Interviewer: The target is peptidyl-tRNA hydrolase from Methanosarcina acetivorans: MSEYKQCIVTRDDLKLSKGKFAVQVAHAALSAAEWASKSDLEKWKEGGQKKIVLRVPTIKDLYELKEKARREGLPTALIQDAGLTEIPAGTVTVLGIGPAKEEVIDKVTRDLKLV

The starting nanobody, numbered sequentially along its chain, is: EVQLVESGGGLVQPGGSLRLSCAASGRGFDNLALAWYRQAPGKGRELVAGIRPNGGADYADSVKGRFTISRDNAKNTLYLQMNSLRPEDTAVYYCAAAPPVGDGDEPFAEANFDYWGQGTLVTVSS

The predicted pose of the binder on its target:
Amino acid sequence: MSEYKQCIVTRDDLKLSKGKFAVQVAHAALSAAEWASKSDLEKWKEGGQKKIVLRVPTIKDLYELKEKARREGLPTALIQDAGLTEIPAGTVTVLGIGPAKEEVIDKVTRDLKLV
Amino acid sequence: EVQLVESGGGLVQPGGSLRLSCAASGRGFDNLALAWYRQAPGKGRELVAGIRPNGGADYADSVKGRFTISRDNAKNTLYLQMNSLRPEDTAVYYCAAAPPVGDGDEPFAEANFDYWGQGTLVTVSS
């Protein structure tokens, strides 16, 4: 079991254009990865930087997932949008979790739906 | 479940050096974000330096160039090398640990830290 992945979790209750959605996912990936251990980051990169984009209904679900991930020692990053015209400035949009070993990530994200 | 114990504080003359150590027990040291905070008498705690699980470090402007934060994951130990000490560096120094959280503008914010040592006193005086 040496597979590594990163999960990015999005909100169903936000309407983002495709471009803004993609940028938020990219922000989360980078920000969370900056907080991974050197070993986990290197192994994830060697395996091709596997990423899974998942969805939850609301911001409350994101905060709950962040707390679960924190308890597991996983790197996390909540991303706020500073300039979207369709939602207020400072709105939390996505959560990055990992990279880390798949079995640890799965403890937090196993039951979530794909985008 | 993470316990932190600081050591290495003491009395030192201006311009002198000290090295603080923080021994950690418990699991997952490699994955922790770590920091040194300090609190001078009558003042709030302030961040001195933070270090990410990957070794990337940030410093308060007041100590940049004089202090170096480092971690030894094999020994579960965090260090602060303090050079060119000044009287205004006098404070109780605290070791702190948190899950690795890269939220927003303040990755080493005090509120992120769940685990704190009891502190070690550094006095810089003639």
């Amino acid at each position: 079991m040496s597979e590594y992945k990163q999960c990015i979790v999005t909100r169903d209750d936000l309407k983002l254009s495709k471009g803004k959605f993609a940028v938020q996912v990219a922000h989360a990936a980078l920000s969370a990865a900056e907080w991974a251990s050197k070993s986990d980051l290197e192994k994830w990169k060697e395996g091709g930087q596997k990423k899974i984009v998942l969805r939850v209904p609301t911001i409350k679900d994101l905060y709950e997932l962040k707390e679960k991930a924190r308890r597991e020692g996983l790197p996390t990053a909540l991303i706020q949008d500073a300039g979207l015209t369709e939602i207020p400035a400072g709105t939390v949009t996505v959560l990055g979790i990992g990279p880390a070993k798949e079995e640890v990530i799965d403890k937090v994200t196993r039951d979530l739906k794909l985008v | 479940e993470v316990q932190l114990v600081e050591s290495g504080g003491g009395l030192v003359q201006p311009g002198g050096s000290l090295r603080l150590s923080c021994a950690a027990s418990g699991r997952g040291f490699d994955n922790l974000a770590l920091a040194w905070y300090r609190q001078a008498p009558g003042k709030g705690r302030e961040l001195v330096a933070g270090i990410r699980p990957n070794g990337g470090a940030d410093y308060a402007d007041s100590v940049k160039g004089r202090f170096t934060i480092s971690r030894d994951n094999a020994k579960n130990t965090l260090y602060l090398q303090m050079n060119s000490l000044r009287p205004e560096d006098t404070a109780v120094y605290y070791c702190a640990a948190a899950p690795p959280v890269g939220d927003g503008d303040e990755p080493f914010a005090e509120a992120n830290f769940d685990y704190w040592g009891q502190g070690t006193l550094v006095t810089v005086s003639s």

Designer: All structures and binding effects here come from computation, not from measurement.

Interviewer: What does P53V/P100I/P107R do to the nanobody?

Designer: Predicted affinity decreases sharply. All three prolines, one in CDR2 and two in CDR3, originally rest against target W35, and P100 also forms a backbone hydrogen bond with target T76. The variant has no reliable placement. Losing rigid rings around the tryptophan may be responsible, but the replacements cannot be judged separately. The starting design remains the template.

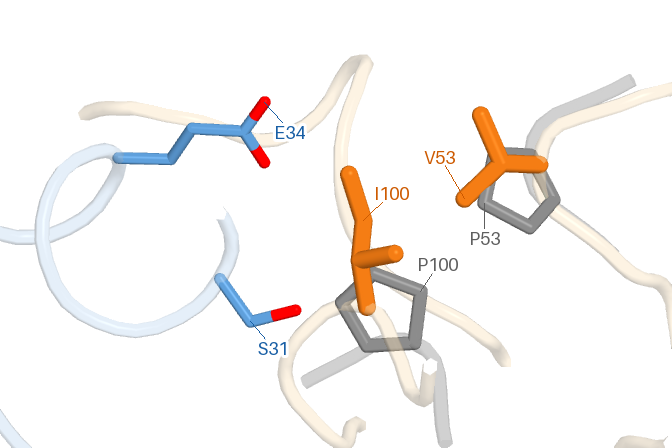
P100I and P53V near target S31 and E34, with the old binder overlaid on the new pose, old side chains gray, new ones orange and target residues blue. Only one of the repeated predictions is pictured each time, with dashes for its possible hydrogen bonds; the text counts only contacts that most of the models share.

Interviewer: How does G102Y fare?

Designer: Predicted affinity is essentially unchanged, so the template stays. This CDR3 position keeps its backbone bond to target T76, and the new ring lies against target S31, W35, A77 and I79. However, binder D103 loses its salt bridge to target K66 and its contacts with target L78. The gains and losses may cancel.

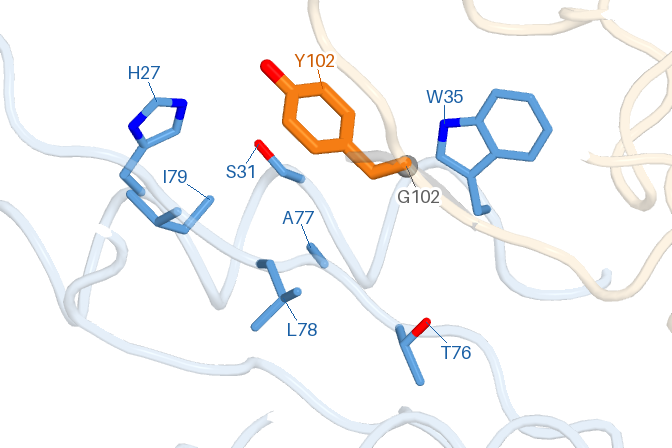
G102Y among target H27, S31, W35 and T76 through I79.

Interviewer: And D30H/R52V/D114W?

Designer: That variant comes out far behind in the prediction, with no trustworthy pose. In the template, binder D30 grazes target S37, R52 lies against target W35, and D114 pairs with target R70. Tryptophan cannot replace that salt bridge, which is one possible cause among several.

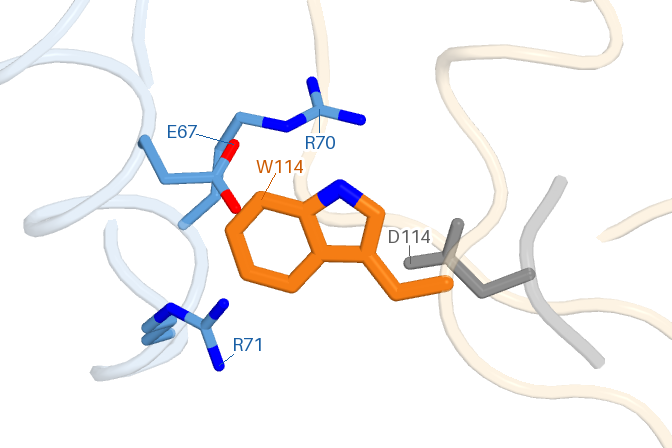
D114W beside target E67, R70 and R71.

Interviewer: What happens with G28S/G102Y/N112E?

Designer: The modelled interface deteriorates. Binder position 28 makes no lasting contact either way. E112 turns a marginal contact into salt bridges with target K66 and R70, while Y102 adds packing and, like binder G104, a backbone bond to target L78. Binder D103 loses its salt bridge and hydrogen bond, and P100 leaves target L74. With so much gained, the contacts do not readily explain the result.

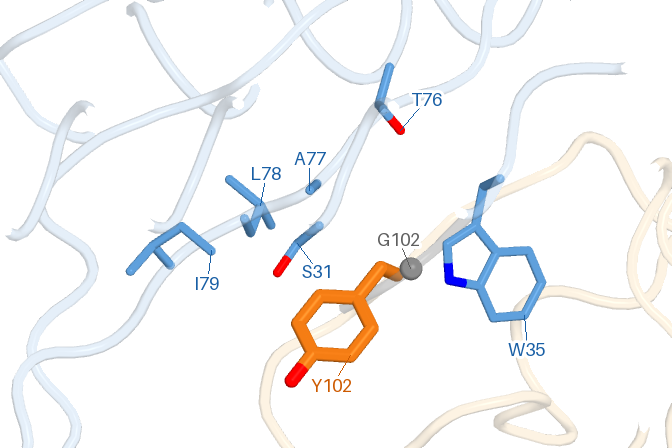
G102Y with target S31, W35 and T76 through I79.

Interviewer: What about V101I?

Designer: Predicted affinity increases slightly, and this becomes the template. Both side chains sit against target R70 from CDR3. The longer isoleucine may cover the hydrocarbon part of the arginine a little better.

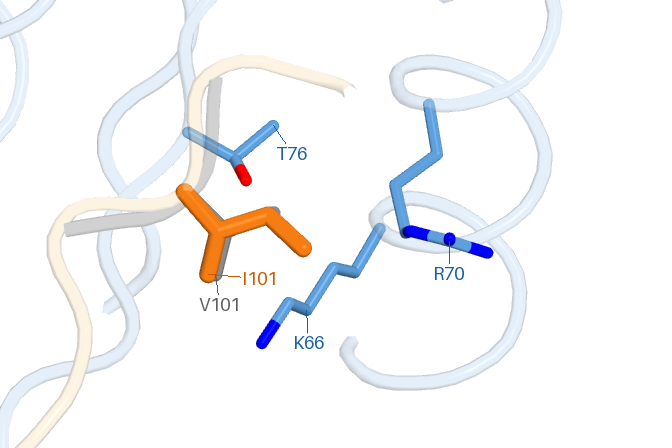
V101I near target K66, R70 and T76.

Interviewer: How does N54L compare?

Designer: It is predicted to bind much more weakly. Binder N54, in CDR2, hydrogen-bonds to the backbone of target E34. Leucine is similar in size, but its side chain cannot make that bond, and no dependable pose emerges. This suggests the polar contact matters.

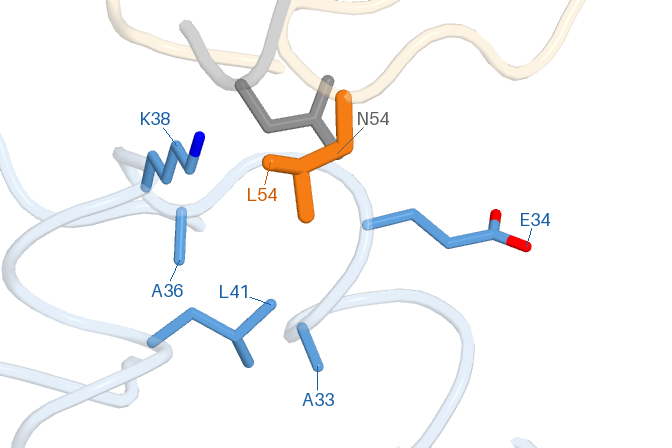
N54L near target A33, E34, A36, K38 and L41.

Interviewer: What comes of N31R/I101Y/G102T?

Designer: The modelled interface deteriorates greatly. Binder position 31, in CDR1, goes from faint contacts to a salt bridge with target D40. Y101 hydrogen-bonds to target R70 and reaches K66 and T76, while binder T102 meets target W35. Against that, binder P53 leaves target S37, and D103 loses its bonds to target K66 and L78. These losses do not clearly account for so large a drop.

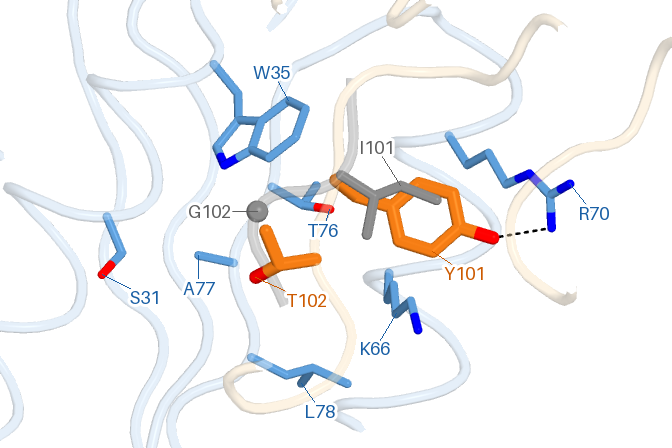
I101Y and G102T with target W35, K66, R70 and T76 through L78.

Interviewer: And N31M by itself?

Designer: It comes out slightly behind in the prediction. The asparagine skims target S37, D40 and G73, whereas methionine only brushes G73. A nonpolar side chain may be less suited to this polar patch.

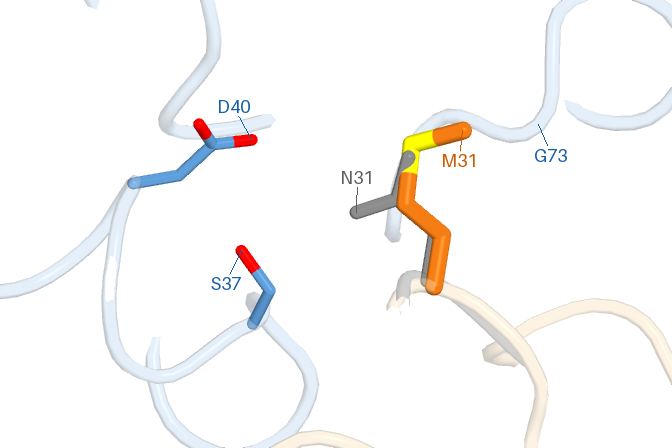
N31M beside target S37, D40 and G73.

Interviewer: What does N54S/I101Y/D103S give?

Designer: A large decrease in predicted affinity, with no reliable binding geometry. The variant shortens the side chain that bonds to target E34, enlarges the one against target R70, and removes the charge paired with target K66. N54L makes position 54 a suspect, but nothing here isolates it.

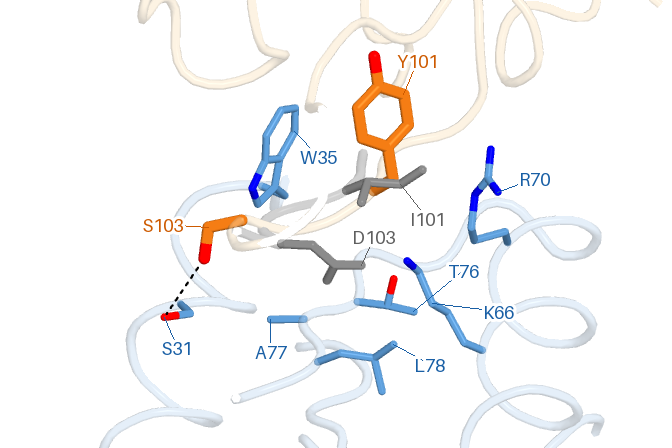
D103S and I101Y near target W35, K66, R70 and L78.

Interviewer: How does G102Y behave on the current template?

Designer: Here it is predicted to bind far more weakly. The template's glycine bonds to the backbone of target T76, but the variant cannot be placed with confidence. The same replacement is neutral beside binder V101, so I101 may leave the loop less able to accommodate a neighbouring ring.

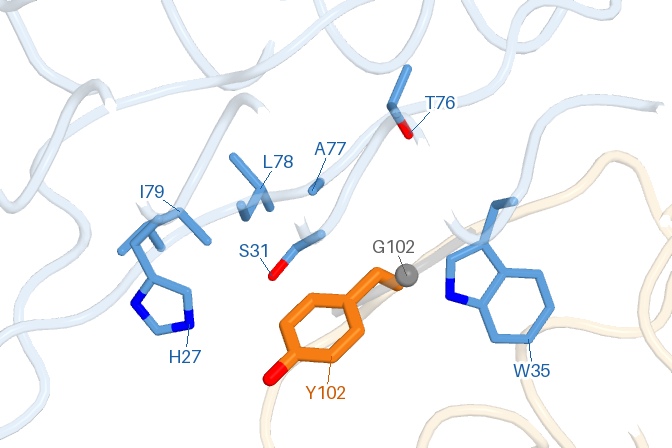
G102Y near target H27, S31, W35 and T76 through I79.

Interviewer: What about I101F/G102Y/D103Y?

Designer: It falls far behind in the prediction, and its pose is uncertain. This stretch of CDR3 normally contacts target K66, R70, T76 and L78. Three consecutive aromatic rings may crowd it, and the charge that pairs with K66 is gone.

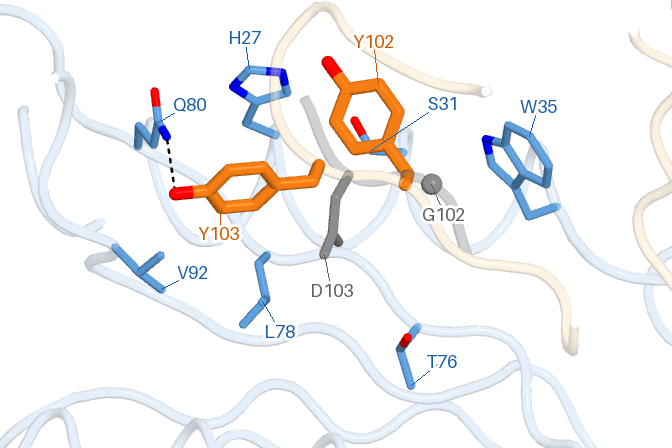
G102Y and D103Y with target H27, W35, T76, L78 and Q80.

Interviewer: And I101Y/G102T/D105T?

Designer: The modelled interface improves, making this the template. Binder Y101 extends beyond target R70 to K66, T76 and L78. Binder T102 fits against target W35 and A77, with backbone bonds to both T76 and L78, as might suit threonine's preference for extended strands. Binder N31 gains a hydrogen bond to target S37, and P99 a backbone bond to target R70, although binder D103 loses its earlier contacts.

Position 105 has no lasting contact before or after. Still, the same Y101/T102 pair fares badly with binder R31 and D105, so its effect appears to depend on the surrounding sequence.

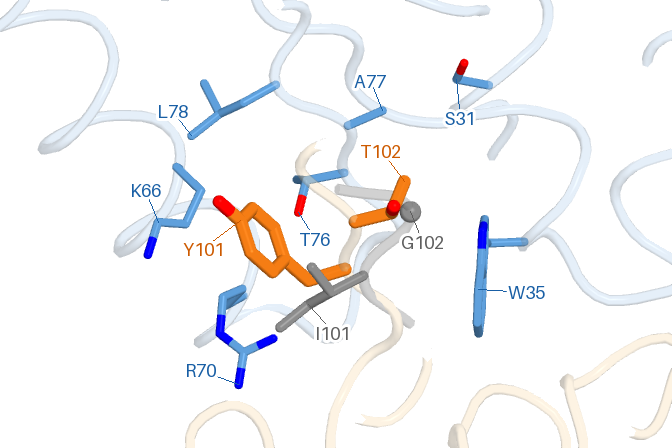
G102T and I101Y among target W35, K66, R70 and T76 through L78.

Interviewer: What follows from Y101L/T102I/N112Y?

Designer: Predicted affinity decreases steeply, and no convincing pose remains. The variant removes the ring lying across target K66 and R70 and the hydroxyl of the residue beside target W35. It also enlarges binder N112, which has a backbone hydrogen bond with target R70. Any of these could contribute.

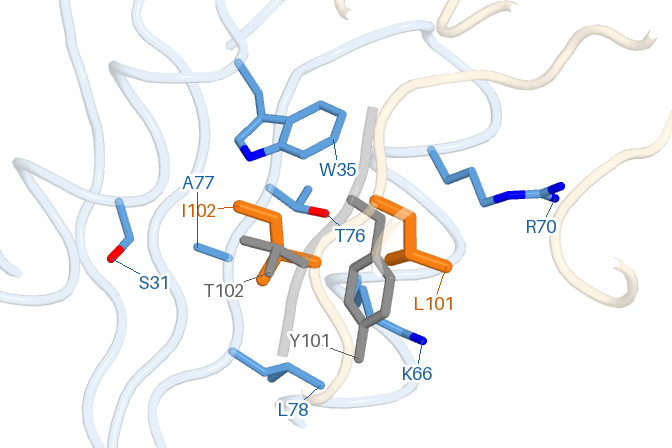
T102I and Y101L near target W35, K66, R70 and T76 through L78.

Interviewer: How does E106R do?

Designer: It probably comes out behind in the prediction, so the template stays. Neither side chain holds a target contact. Binder R52 gains a salt bridge to target E34, but binder P99 and N112 lose their backbone bonds with target R70. Reversing the charge may shift CDR3 indirectly.

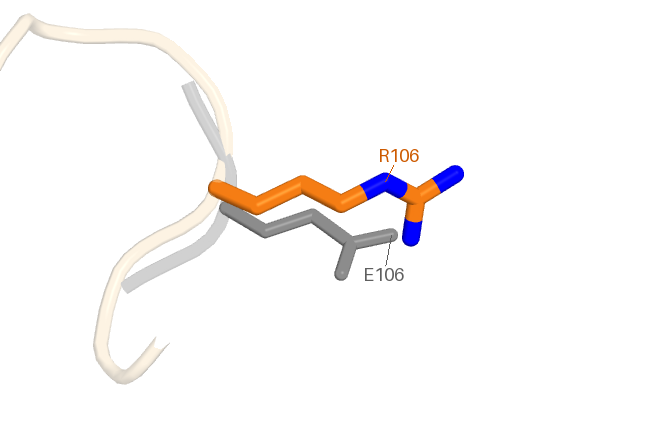
E106R, with no target residue close enough to be drawn.

Interviewer: What does P53V do alone?

Designer: The variant is predicted to bind much more weakly and has no dependable placement. Binder P53 nestles against target W35 and S37. Valine is also small and nonpolar, so proline's ring shape or its restraint on the backbone is probably what counts.

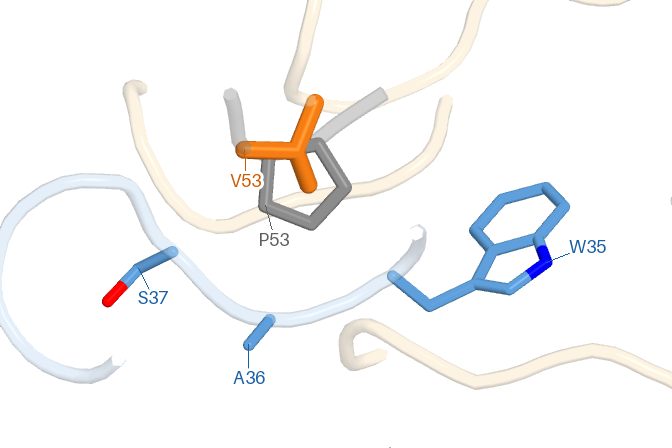
P53V beside target W35, A36 and S37.

Interviewer: And N31R/A98G/A111E?

Designer: This is predicted to bind more tightly and becomes the template. Binder position 31 trades a hydrogen bond with target S37 for a salt bridge with target D40. G98 gives up a glancing contact with target R70 and E111 gains one, while binder P99 loses its backbone bond to R70 and its contact with target G73. Charge pairing is a plausible explanation, but R31 also appears in a much poorer variant, and no replacement is isolated here.

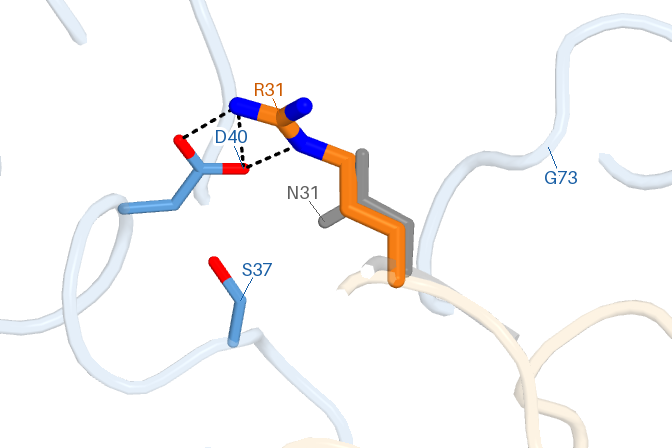
N31R with target S37, D40 and G73.

Interviewer: What about T105L?

Designer: Predicted affinity stays about level, and the template keeps T105. Leucine settles against target Q80, which threonine only grazes, and binder P100 gains contact with target L74. Binder N112 loses its backbone bond with target R70, perhaps offsetting the added packing.

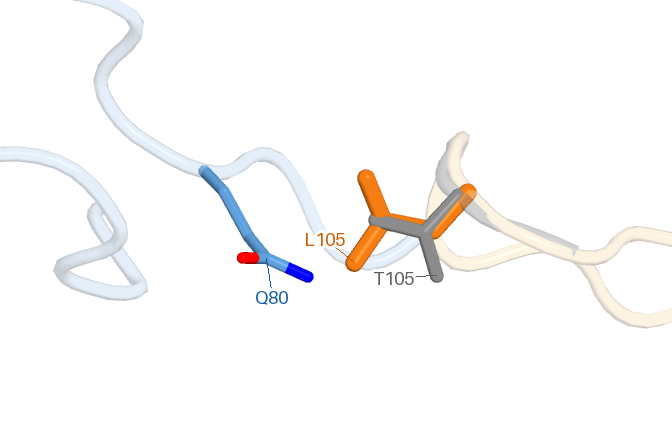
T105L beside target Q80.

Interviewer: Which design is best overall?

Designer: The one carrying N31R/A98G/V101Y/G102T/D105T/A111E, which has a confidently modelled interface and is predicted to bind far more tightly than the start: EVQLVESGGGLVQPGGSLRLSCAASGRGFDRLALAWYRQAPGKGRELVAGIRPNGGADYADSVKGRFTISRDNAKNTLYLQMNSLRPEDTAVYYCAAGPPYTDGTEPFAEENFDYWGQGTLVTVSS

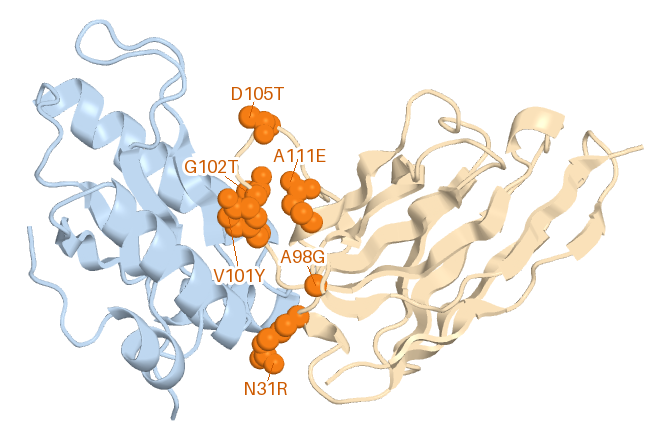
The final complex, with the target pale blue, the binder pale orange and side chains that differ from the start as orange spheres.

Interviewer: So what does this target want from a binder?

Designer: The predictions favor surrounding target W35 with packing surfaces, supplied by binder A33, R52, P53, P100, T102, P107 and F108. In CDR2, single replacements support keeping proline at 53 and a hydrogen-bonding asparagine at 54.

They also favor pairing the CDR3 backbone, through P100 and T102, with the target strand at T76 and L78. The best design has tyrosine at 101 against target K66, T76 and L78, and a compact threonine at 102. Around this core, binder R31 and D114 offer opposite charges to target D40 and R70, though neither is tested alone.

The predictions argue against valine at 53, leucine at 54, tyrosine at 102 beside a bulky residue 101, and probably arginine at 106. They also favor judging replacements together, since extra contacts alone do not ensure a better design: binder R31, Y101 and T102 fare badly in one setting, yet all belong to the best one.